Substitutions at the interface of a nanobody with a Bacteroides SIS domain protein

A glutamate stands out on a helix of the target, an SIS domain-containing protein from unclassified Bacteroides, placing a negative charge beside a run of hydrophobic side chains. The binder is a nanobody modelled against this helix. All structures and outcomes here come from comparing computed predictions, and none is measured.

Target sequence: MMESIKELLQKEAAAVLNIPVGNEYEKAINMIVEQVHNKGGKLVTTGMGKAGQIAMNIATTFCSTGIPSVFLHPSEAQHGDLGIFQENDLLLLISNSGKTREIIELTQLSRVLNPNLKFIVITGNQDSPLAKESDVCLCTGNPKEVCALGMTPTTSTTVMTVIGDILVVETMKRTGFTIMDYSKRHHGGYLGEKSRTLCK

Starting nanobody sequence: QVQLQESGGGLVQAGGSLRLSCAASGSIPSLNVMGWYRQAPGKQRELVAAITTSGITYYANSVKGRFTISRDNAANTVYLQMNSLKPEDTAVYYCNVHLFYGGRRAEPYWGQGTQVTVSS

Predicted starting complex, target first:
């Protein structure tokens, strides 16, 4: 059991270290800064299933660090209105296959509503329809899942989370987000009080 | 190459209902977005409602709760059920379809329009 756990840790760490890194990250961060921080749009994240859970986590992390962000559930577009998209909004999609039909149809409808809508996709398949139509594609490296059957999303969701963290941290650097800015967003909670104390 | 034929417009009293239909013919890929736009005299054409092949919908705020868009994929036909009509709904209503070839968006196709007039 100890050796099996160490092997799992090594596989997860290797998948993180193997995330492809190139000019696409600079392009993605530039788009977030330009559309959201500079022009007053918001970052709309979306995905299905476990990818949707990661998209939701990314949205909340961006919000806590000064980038307005909201998760849009694809199936709730039928009950909730896609009219939440406004000028300068930016869409962040997560689809490991890059072929999730609900996500494809959401992007098509969104572009009918806003022909200038840009989107970033996080995917394991850079040759997929969503990757080809995206303004920026962030590839996961398509790691093998560490589960015994190789099918349960484990390592892929770890990598997607790390990509989200990279986007948040690098955007904070570009916008100059400070401890004082953090305190304004966490007024009455422990983190809000602690950050205000650190600013003194 | 794609032709759209609207029907169902007309004159109706305020509070009444109309159902618009639009049949699309020609070579239409399975992934598309069909919709209804309207243009009142002296105003710009505006999107009223849109629907994807799998049924994801959009409604303009002015028509939410009163209008329902639906489609029959086998017939390539889109419908707009308009309930609780108001005089401000008076406009020419245009059907359209946006086509996507390999993910690339093509120029949309438009119908010729059908007049809807709501009297007070």
């Amino acid at each position: 059991m100890m050796e099996s756990i160490k092997e799992l840790l090594q596989k997860e760490a290797a998948a993180v270290l193997n995330i492809p890194v190139g000019n696409e990250y600079e392009k993605a961060i530039n788009m977030i800064v330009e559309q959201v921080h500079n022009k007053g749009g918001k970052l709309v994240t979306t995905g299905m299933g476990k990818a949707g859970q990661i998209a939701m986590n990314i949205a909340t992390t961006f919000c806590s660090t000064g980038i307005p962000s909201v998760f849009l559930h694809p199936s709730e577009a039928q009950h909730g209105d896609l009219g939440i998209f406004q000028e300068n909004d930016l869409l962040l999609l997560i689809s490991n296959s890059g072929k999730t039909r609900e996500i494809i149809e959401l992007t098509q409808l969104s572009r009918v509503l806003n022909p200038n809508l840009k989107f970033i996709v996080i995917t394991g398949n850079q040759d997929s329809p969503l990757a080809k139509e995206s303004d920026v594609c962030l590839c996961t490296g398509n790691p093998k899942e560490v589960c015994a059957l190789g099918m349960t999303p484990t390592t892929s969701t770890t990598v997607m989370t790390v990509i989200g963290d990279i986007l948040v941290v690098e955007t904070m650097k570009r916008t100059g987000f400070t401890i004082m800015d953090y305190s304004k967003r966490h007024h009455g909670g422990y983190l809000g009080e602690k950050s205000r104390t650190l600013c003194k | 190459q794609v032709q759209l034929q609207e029907s169902g417009g007309g004159l109706v009293q305020a509070g009444g209902s109309l159902r618009l239909s639009c049949a699309a013919s020609g070579s239409i890929p399975s992934l598309n977005v069909m919709g209804w736009y309207r243009q009142a005299p002296g105003k710009q054409r505006e999107l009223v409602a849109a629907i994807t092949t799998s049924g994801i919908t959009y409604y303009a705020n002015s028509v939410k709760g009163r209008f329902t868009i639906s489609r029959d994929n086998a017939a390539n036909t889109v419908y707009l059920q308009m309930n609780s009509l108001k005089p401000e709904d008076t406009a020419v209503y245009y059907c359209n379809v946006h086509l996507f070839y390999g993910g690339r968006r093509a120029e949309p196709y438009w119908g010729q329009g059908t007049q809807v007039t709501v009297s007070s």

Numbering is sequential along each chain and follows no antibody scheme. The glutamate is target E105, which initially accepts hydrogen bonds from binder T52 and S54 in CDR2. Binder V33 in CDR1 rests against target Q108, L109 and V112, and binder Y58 against target L109 and L113. In CDR3, binder H98 and F100 meet target V112 and Q108, respectively. Every substitution is in the binder, and each trial is compared with the baseline, the best design so far.

In trial 1, the predicted binding verdict on T52F+I56D is much worsened. Binder T52 had bonded to target E105 and leaned on L109, while binder I56 lay loosely near target E102, E105, L106 and L109. The variant cannot be placed reliably on the target. Trading a hydroxyl for a bulky ring and bringing an acid near glutamates are both plausible causes, but the trial does not separate them.

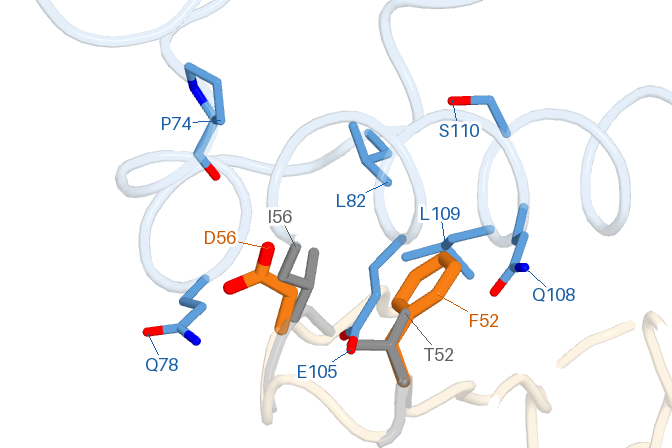
T52F+I56D laid onto the earlier design's pose, with old side chains gray, new ones orange and target residues, including E105, Q108 and L109, blue. These views use one predicted model apiece and draw its polar contacts as dashes; the description keeps to bonds found in a majority of the models.

With V33I in place in trial 2, predicted binding stays about level. The longer side chain keeps target Q108 and L109 but gives up V112. Elsewhere, binder I56 settles against target E102 and L106, and binder Y58 leaves target L109. These gains and losses may offset each other, and valine is retained.

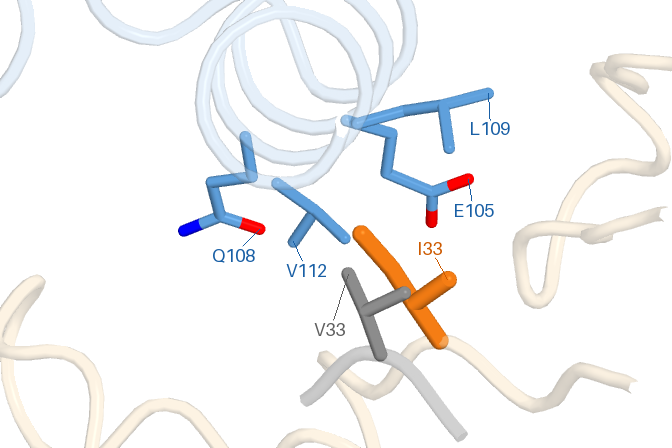
V33I with target E105, Q108, L109 and V112.

In trial 3, G55S is expected to leave binding much as it is. Glycine only grazes target E105, and serine adds a faint contact with target Q78. Binder S54 gains a hydrogen bond to target R101 without evident benefit, so the baseline stands.

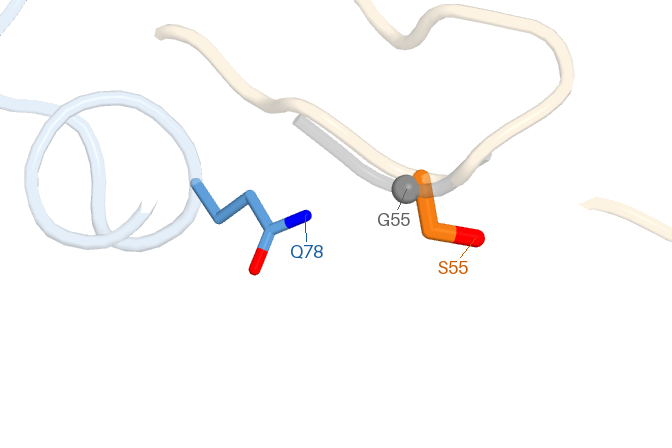
G55S beside target Q78.

For S54N+F100V, trial 4, the computed verdict is far weaker binding. Binder S54 had held target E105 through both backbone and side chain, and binder F100 had covered target Q108. No dependable arrangement of the complex emerges. Asparagine may fit the glutamate poorly, or valine may be too short to replace the ring.

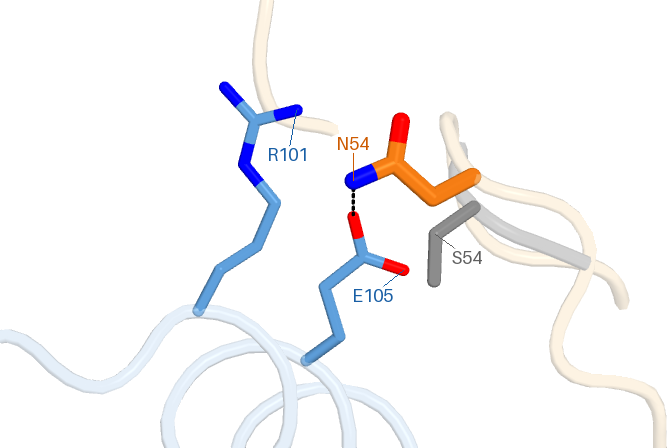
S54N with target R101 and E105.

With V33T in place in trial 5, predicted binding falls. Threonine forms a hydrogen bond to target Q108 but loses valine's packing against target Q108, L109 and V112. New contacts from binder L31 and F100 to target I104, and from binder L47 to target V112, do not compensate. Since isoleucine is tolerated and the polar threonine is not, this position seems to need a hydrophobic side chain.

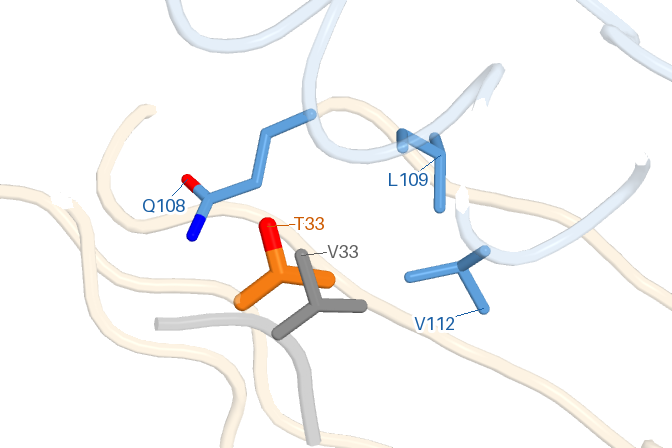
V33T with target Q108, L109 and V112.

In trial 6, S54F+Y58R is expected to weaken binding greatly. Phenylalanine lacks the hydroxyl that binder S54 offered target E105, and arginine puts a charge where binder Y58 lay against target L109 and L113. Either could be costly, but the variant's position is too uncertain to show new contacts.

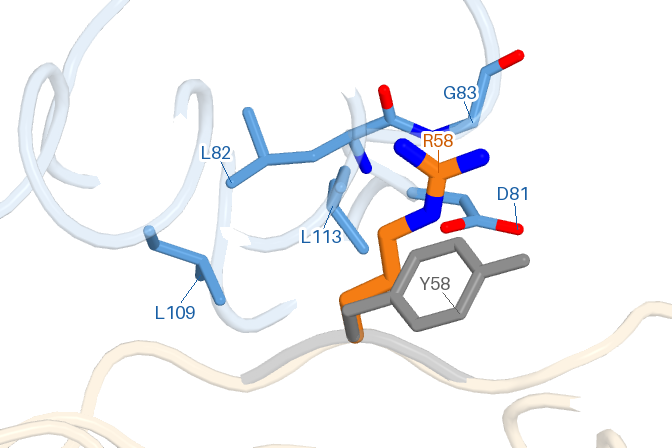
Y58R laid onto the earlier design's pose, with target D81, L82, G83, L109 and L113.

The predicted verdict on T53S+I56V, trial 7, is worsened binding. Both side chains shrink, and both touch the target only lightly before and after. However, binder S54 loses its backbone hydrogen bond to target E105, and binder V33 loses its packing on target L109. One or both of the trimmed residues may help to seat their neighbours.

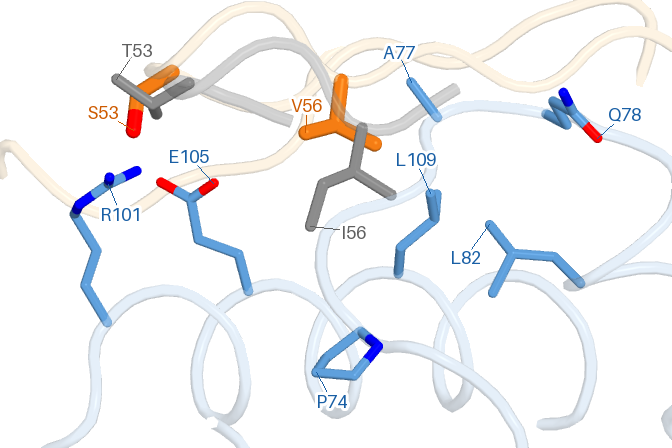
T53S+I56V with target residues including P74, A77, R101, E105 and L109.

With A50F+Y58N in place in trial 8, predicted binding falls sharply. Binder A50 had just reached target L109, which binder Y58 covered along with target L113. The variant finds no convincing bound position. A ring at position 50 might crowd the interface, and asparagine at 58 would offer the leucines less nonpolar surface, though neither substitution is tested alone.

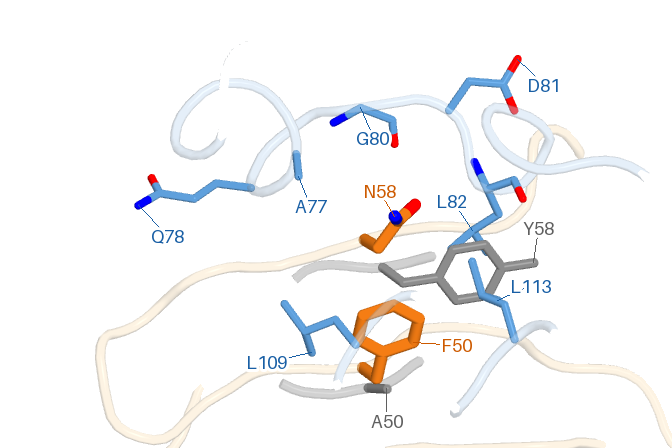
A50F+Y58N with target residues including A77, L82, L109 and L113.

In trial 9, G55N is expected to leave binding essentially unchanged. The slight contact with target E105 disappears, and asparagine finds no lasting partner. Together with the serine result, this suggests that binder position 55 accepts small polar residues because it contributes little directly.

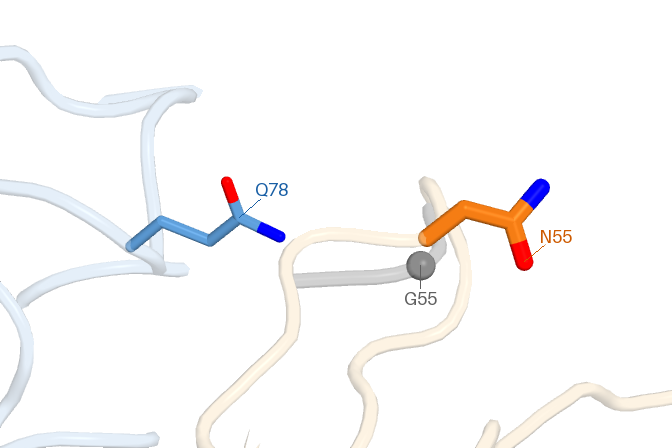
G55N beside target Q78.

For Y59W, trial 10, the computed binding verdict is steady. Tyrosine has no consistent contact with the target, and tryptophan merely brushes target D81. The larger ring probably lies too far from the interface to matter.

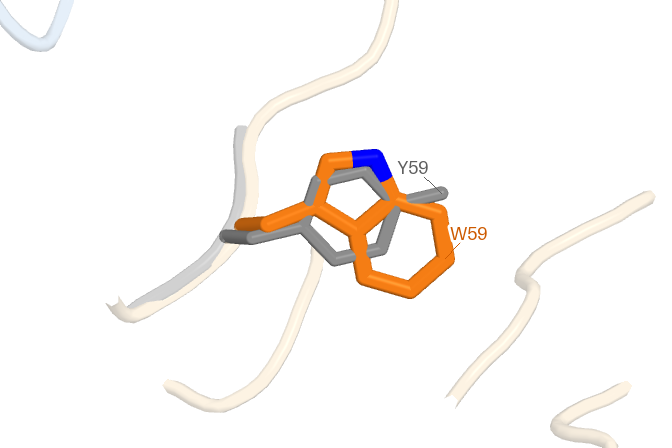
Y59W, with no target residue near enough to be drawn.

With T57I in place in trial 11, modelled binding holds about level. Threonine lightly touches target A77, Q78 and L109, whereas the isoleucine variant makes a hydrogen bond between its backbone and that of target G80. The added bond brings no clear advantage, and the starting design remains the baseline.

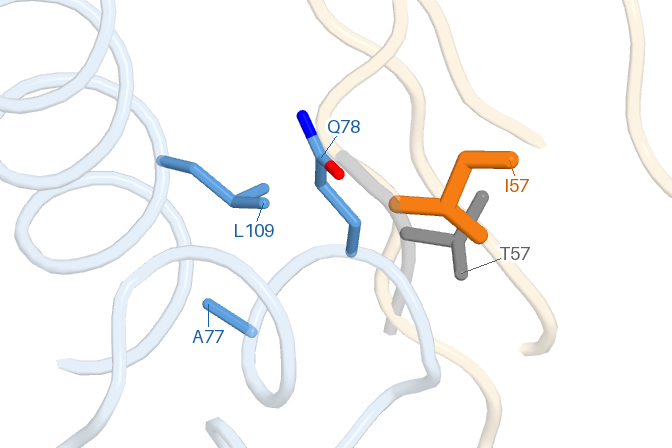
T57I with target A77, Q78 and L109.

In trial 12, R105D is expected to improve binding. Binder R105, in CDR3, had skimmed target R111 and P115, and the aspartate makes no steady contact of its own. Its neighbour, binder R104, gains a salt bridge to target D135, although it also comes close to the like charge of target R111. Reversing a charge may ease repulsion between the loop and that target arginine, letting R104 settle. R105D is carried into the baseline.

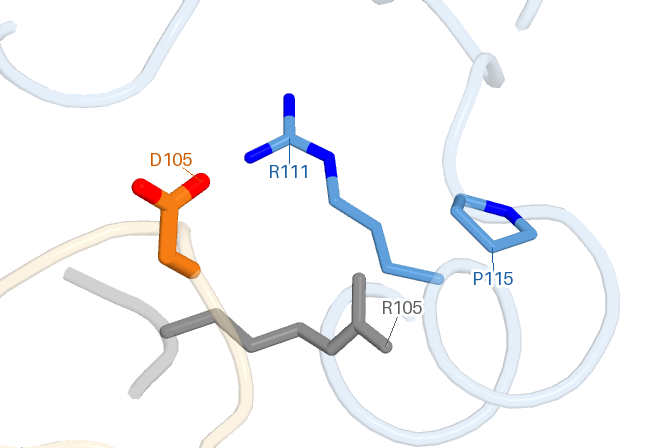
R105D with target R111 and P115.

The predicted verdict on T52I+R104Y, trial 13, is much weaker binding. Isoleucine cannot supply the side-chain hydrogen bond from binder T52 to target E105. Tyrosine removes the charge of binder R104, which had paired with target D135 while lying against target R111 and E133 and bonding to the E133 backbone. The complex is not modelled with confidence, and the loss cannot be assigned to either substitution.

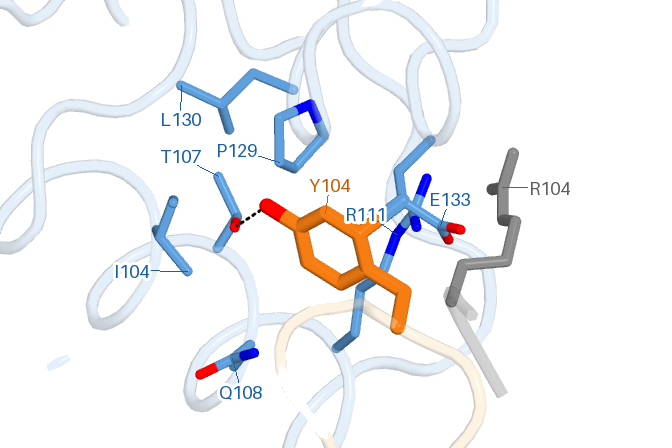
R104Y with target residues including T107, Q108, R111 and E133.

With N32P in place in trial 14, predicted binding drops steeply. Both residues make only glancing contact with target Q108. Binder L31 loses target E105, while binder F100 gains packing on target I104 and E133, and binder G102 gains a backbone hydrogen bond to target E133. These contacts do not explain so large a loss. Proline restricts the backbone and lacks an amide hydrogen, so it may distort CDR1.

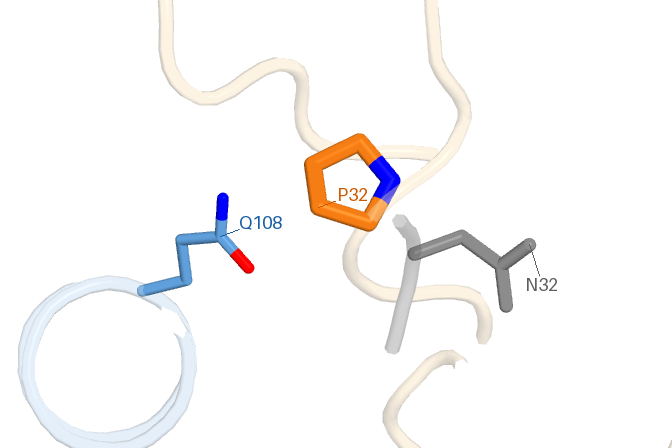
N32P beside target Q108.

In trial 15, T52D is expected to weaken binding severely. Threonine had donated a hydrogen bond to target E105 and packed against E105 and L109, and the variant has no trustworthy placement. Aspartate would face a like charge and suit the leucine poorly. This trial isolates position 52, and the loss of a compact hydrogen-bond donor would also fit the paired trials containing phenylalanine or isoleucine there.

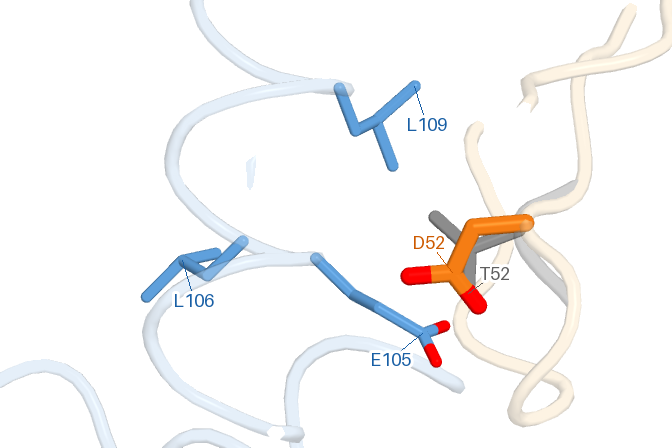
T52D laid onto the earlier design's pose, with target E105, L106 and L109.

For S54R+F100N, trial 16, the computed binding verdict is greatly worsened. Binder R54 keeps the backbone hydrogen bond to target E105 and forms a salt bridge with it, but also approaches the positive target R101. Binder N100 only skims target I104, Q108 and E133, where phenylalanine had packed on Q108. Binder L31 shifts from target E105 to I104 and Q108. Repulsion, lost aromatic packing or both may outweigh the salt bridge.

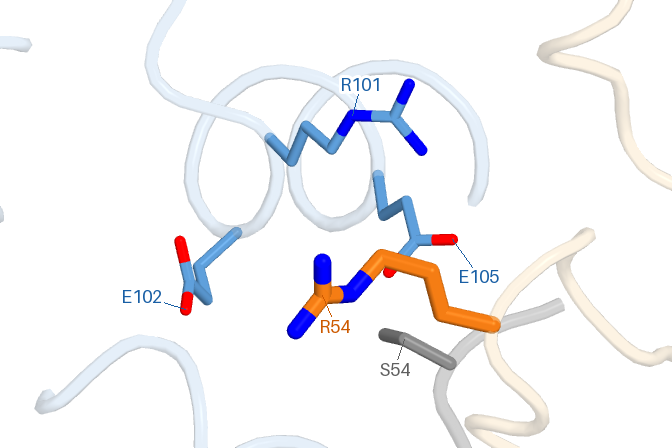
S54R with target R101, E102 and E105.

With L31F+G103I in place in trial 17, predicted binding rises. Binder F31 retains leucine's contacts with target R101 and E105 and extends to I104 and Q108. Binder G103 had scarcely reached target E133, whereas isoleucine nestles against target I104, T107, P129, L130 and E133, with a backbone hydrogen bond to E133. The backbones of binder S30 and G102 gain bonds to target R101 and Q108, respectively. Binder F100 adds target V112, and binder V33 loses target Q108. Fuller burial of the surface around target I104 probably helps, although the credit belongs to the pair. Both substitutions are kept.

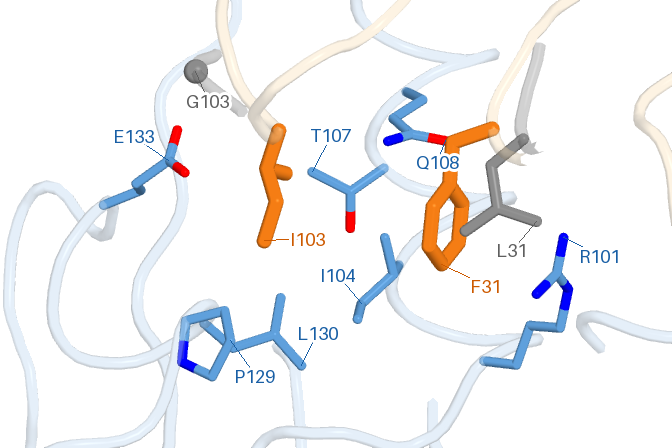
L31F+G103I, with the old binder laid onto the new pose, beside target R101, I104, T107, Q108, P129, L130 and E133.

The best design overall is L31F+G103I+R105D, which is predicted to bind far better than the starting nanobody.

Final nanobody sequence: QVQLQESGGGLVQAGGSLRLSCAASGSIPSFNVMGWYRQAPGKQRELVAAITTSGITYYANSVKGRFTISRDNAANTVYLQMNSLKPEDTAVYYCNVHLFYGIRDAEPYWGQGTQVTVSS

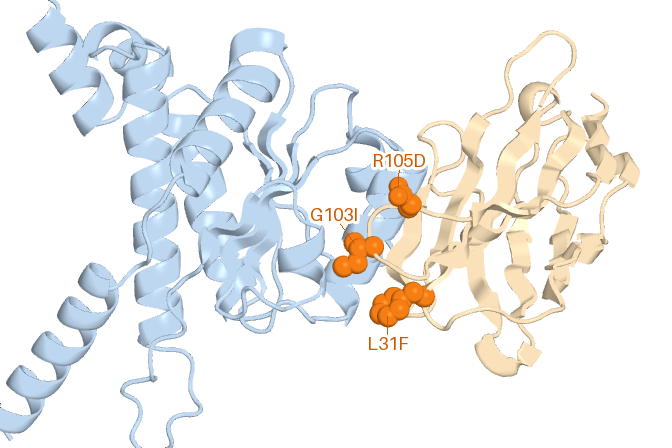
The whole final complex, with the target pale blue, the binder pale orange and side chains that differ from the start as orange spheres.

The predictions favor a binder that meets target E105 with small hydroxyl-bearing residues, T52 and S54, although only position 52 is tested alone. Around that polar centre they favor hydrophobic cover: binder V33 on target L109 and V112, binder I56 on target L106 and L109, binder Y58 on target L82 and L113, and binder H98 and F100 on target V112. An aromatic residue at binder position 31 together with a branched aliphatic one at 103 extends the cover toward target I104, P129 and L130. Complementary charges suit the CDR3 edge, where the final model pairs binder R104 with target D135 and binder D105 with target R111.

The substitutions tried at binder positions 55, 57 and 59 make little predicted difference. The predictions disfavor an acid at 52, a polar residue at 33 and proline at 32. On the less direct evidence of paired substitutions, they also discourage added bulk at 50, 52 or 54, shortening or charging I56, replacing R104, and removing the rings at 58 and 100.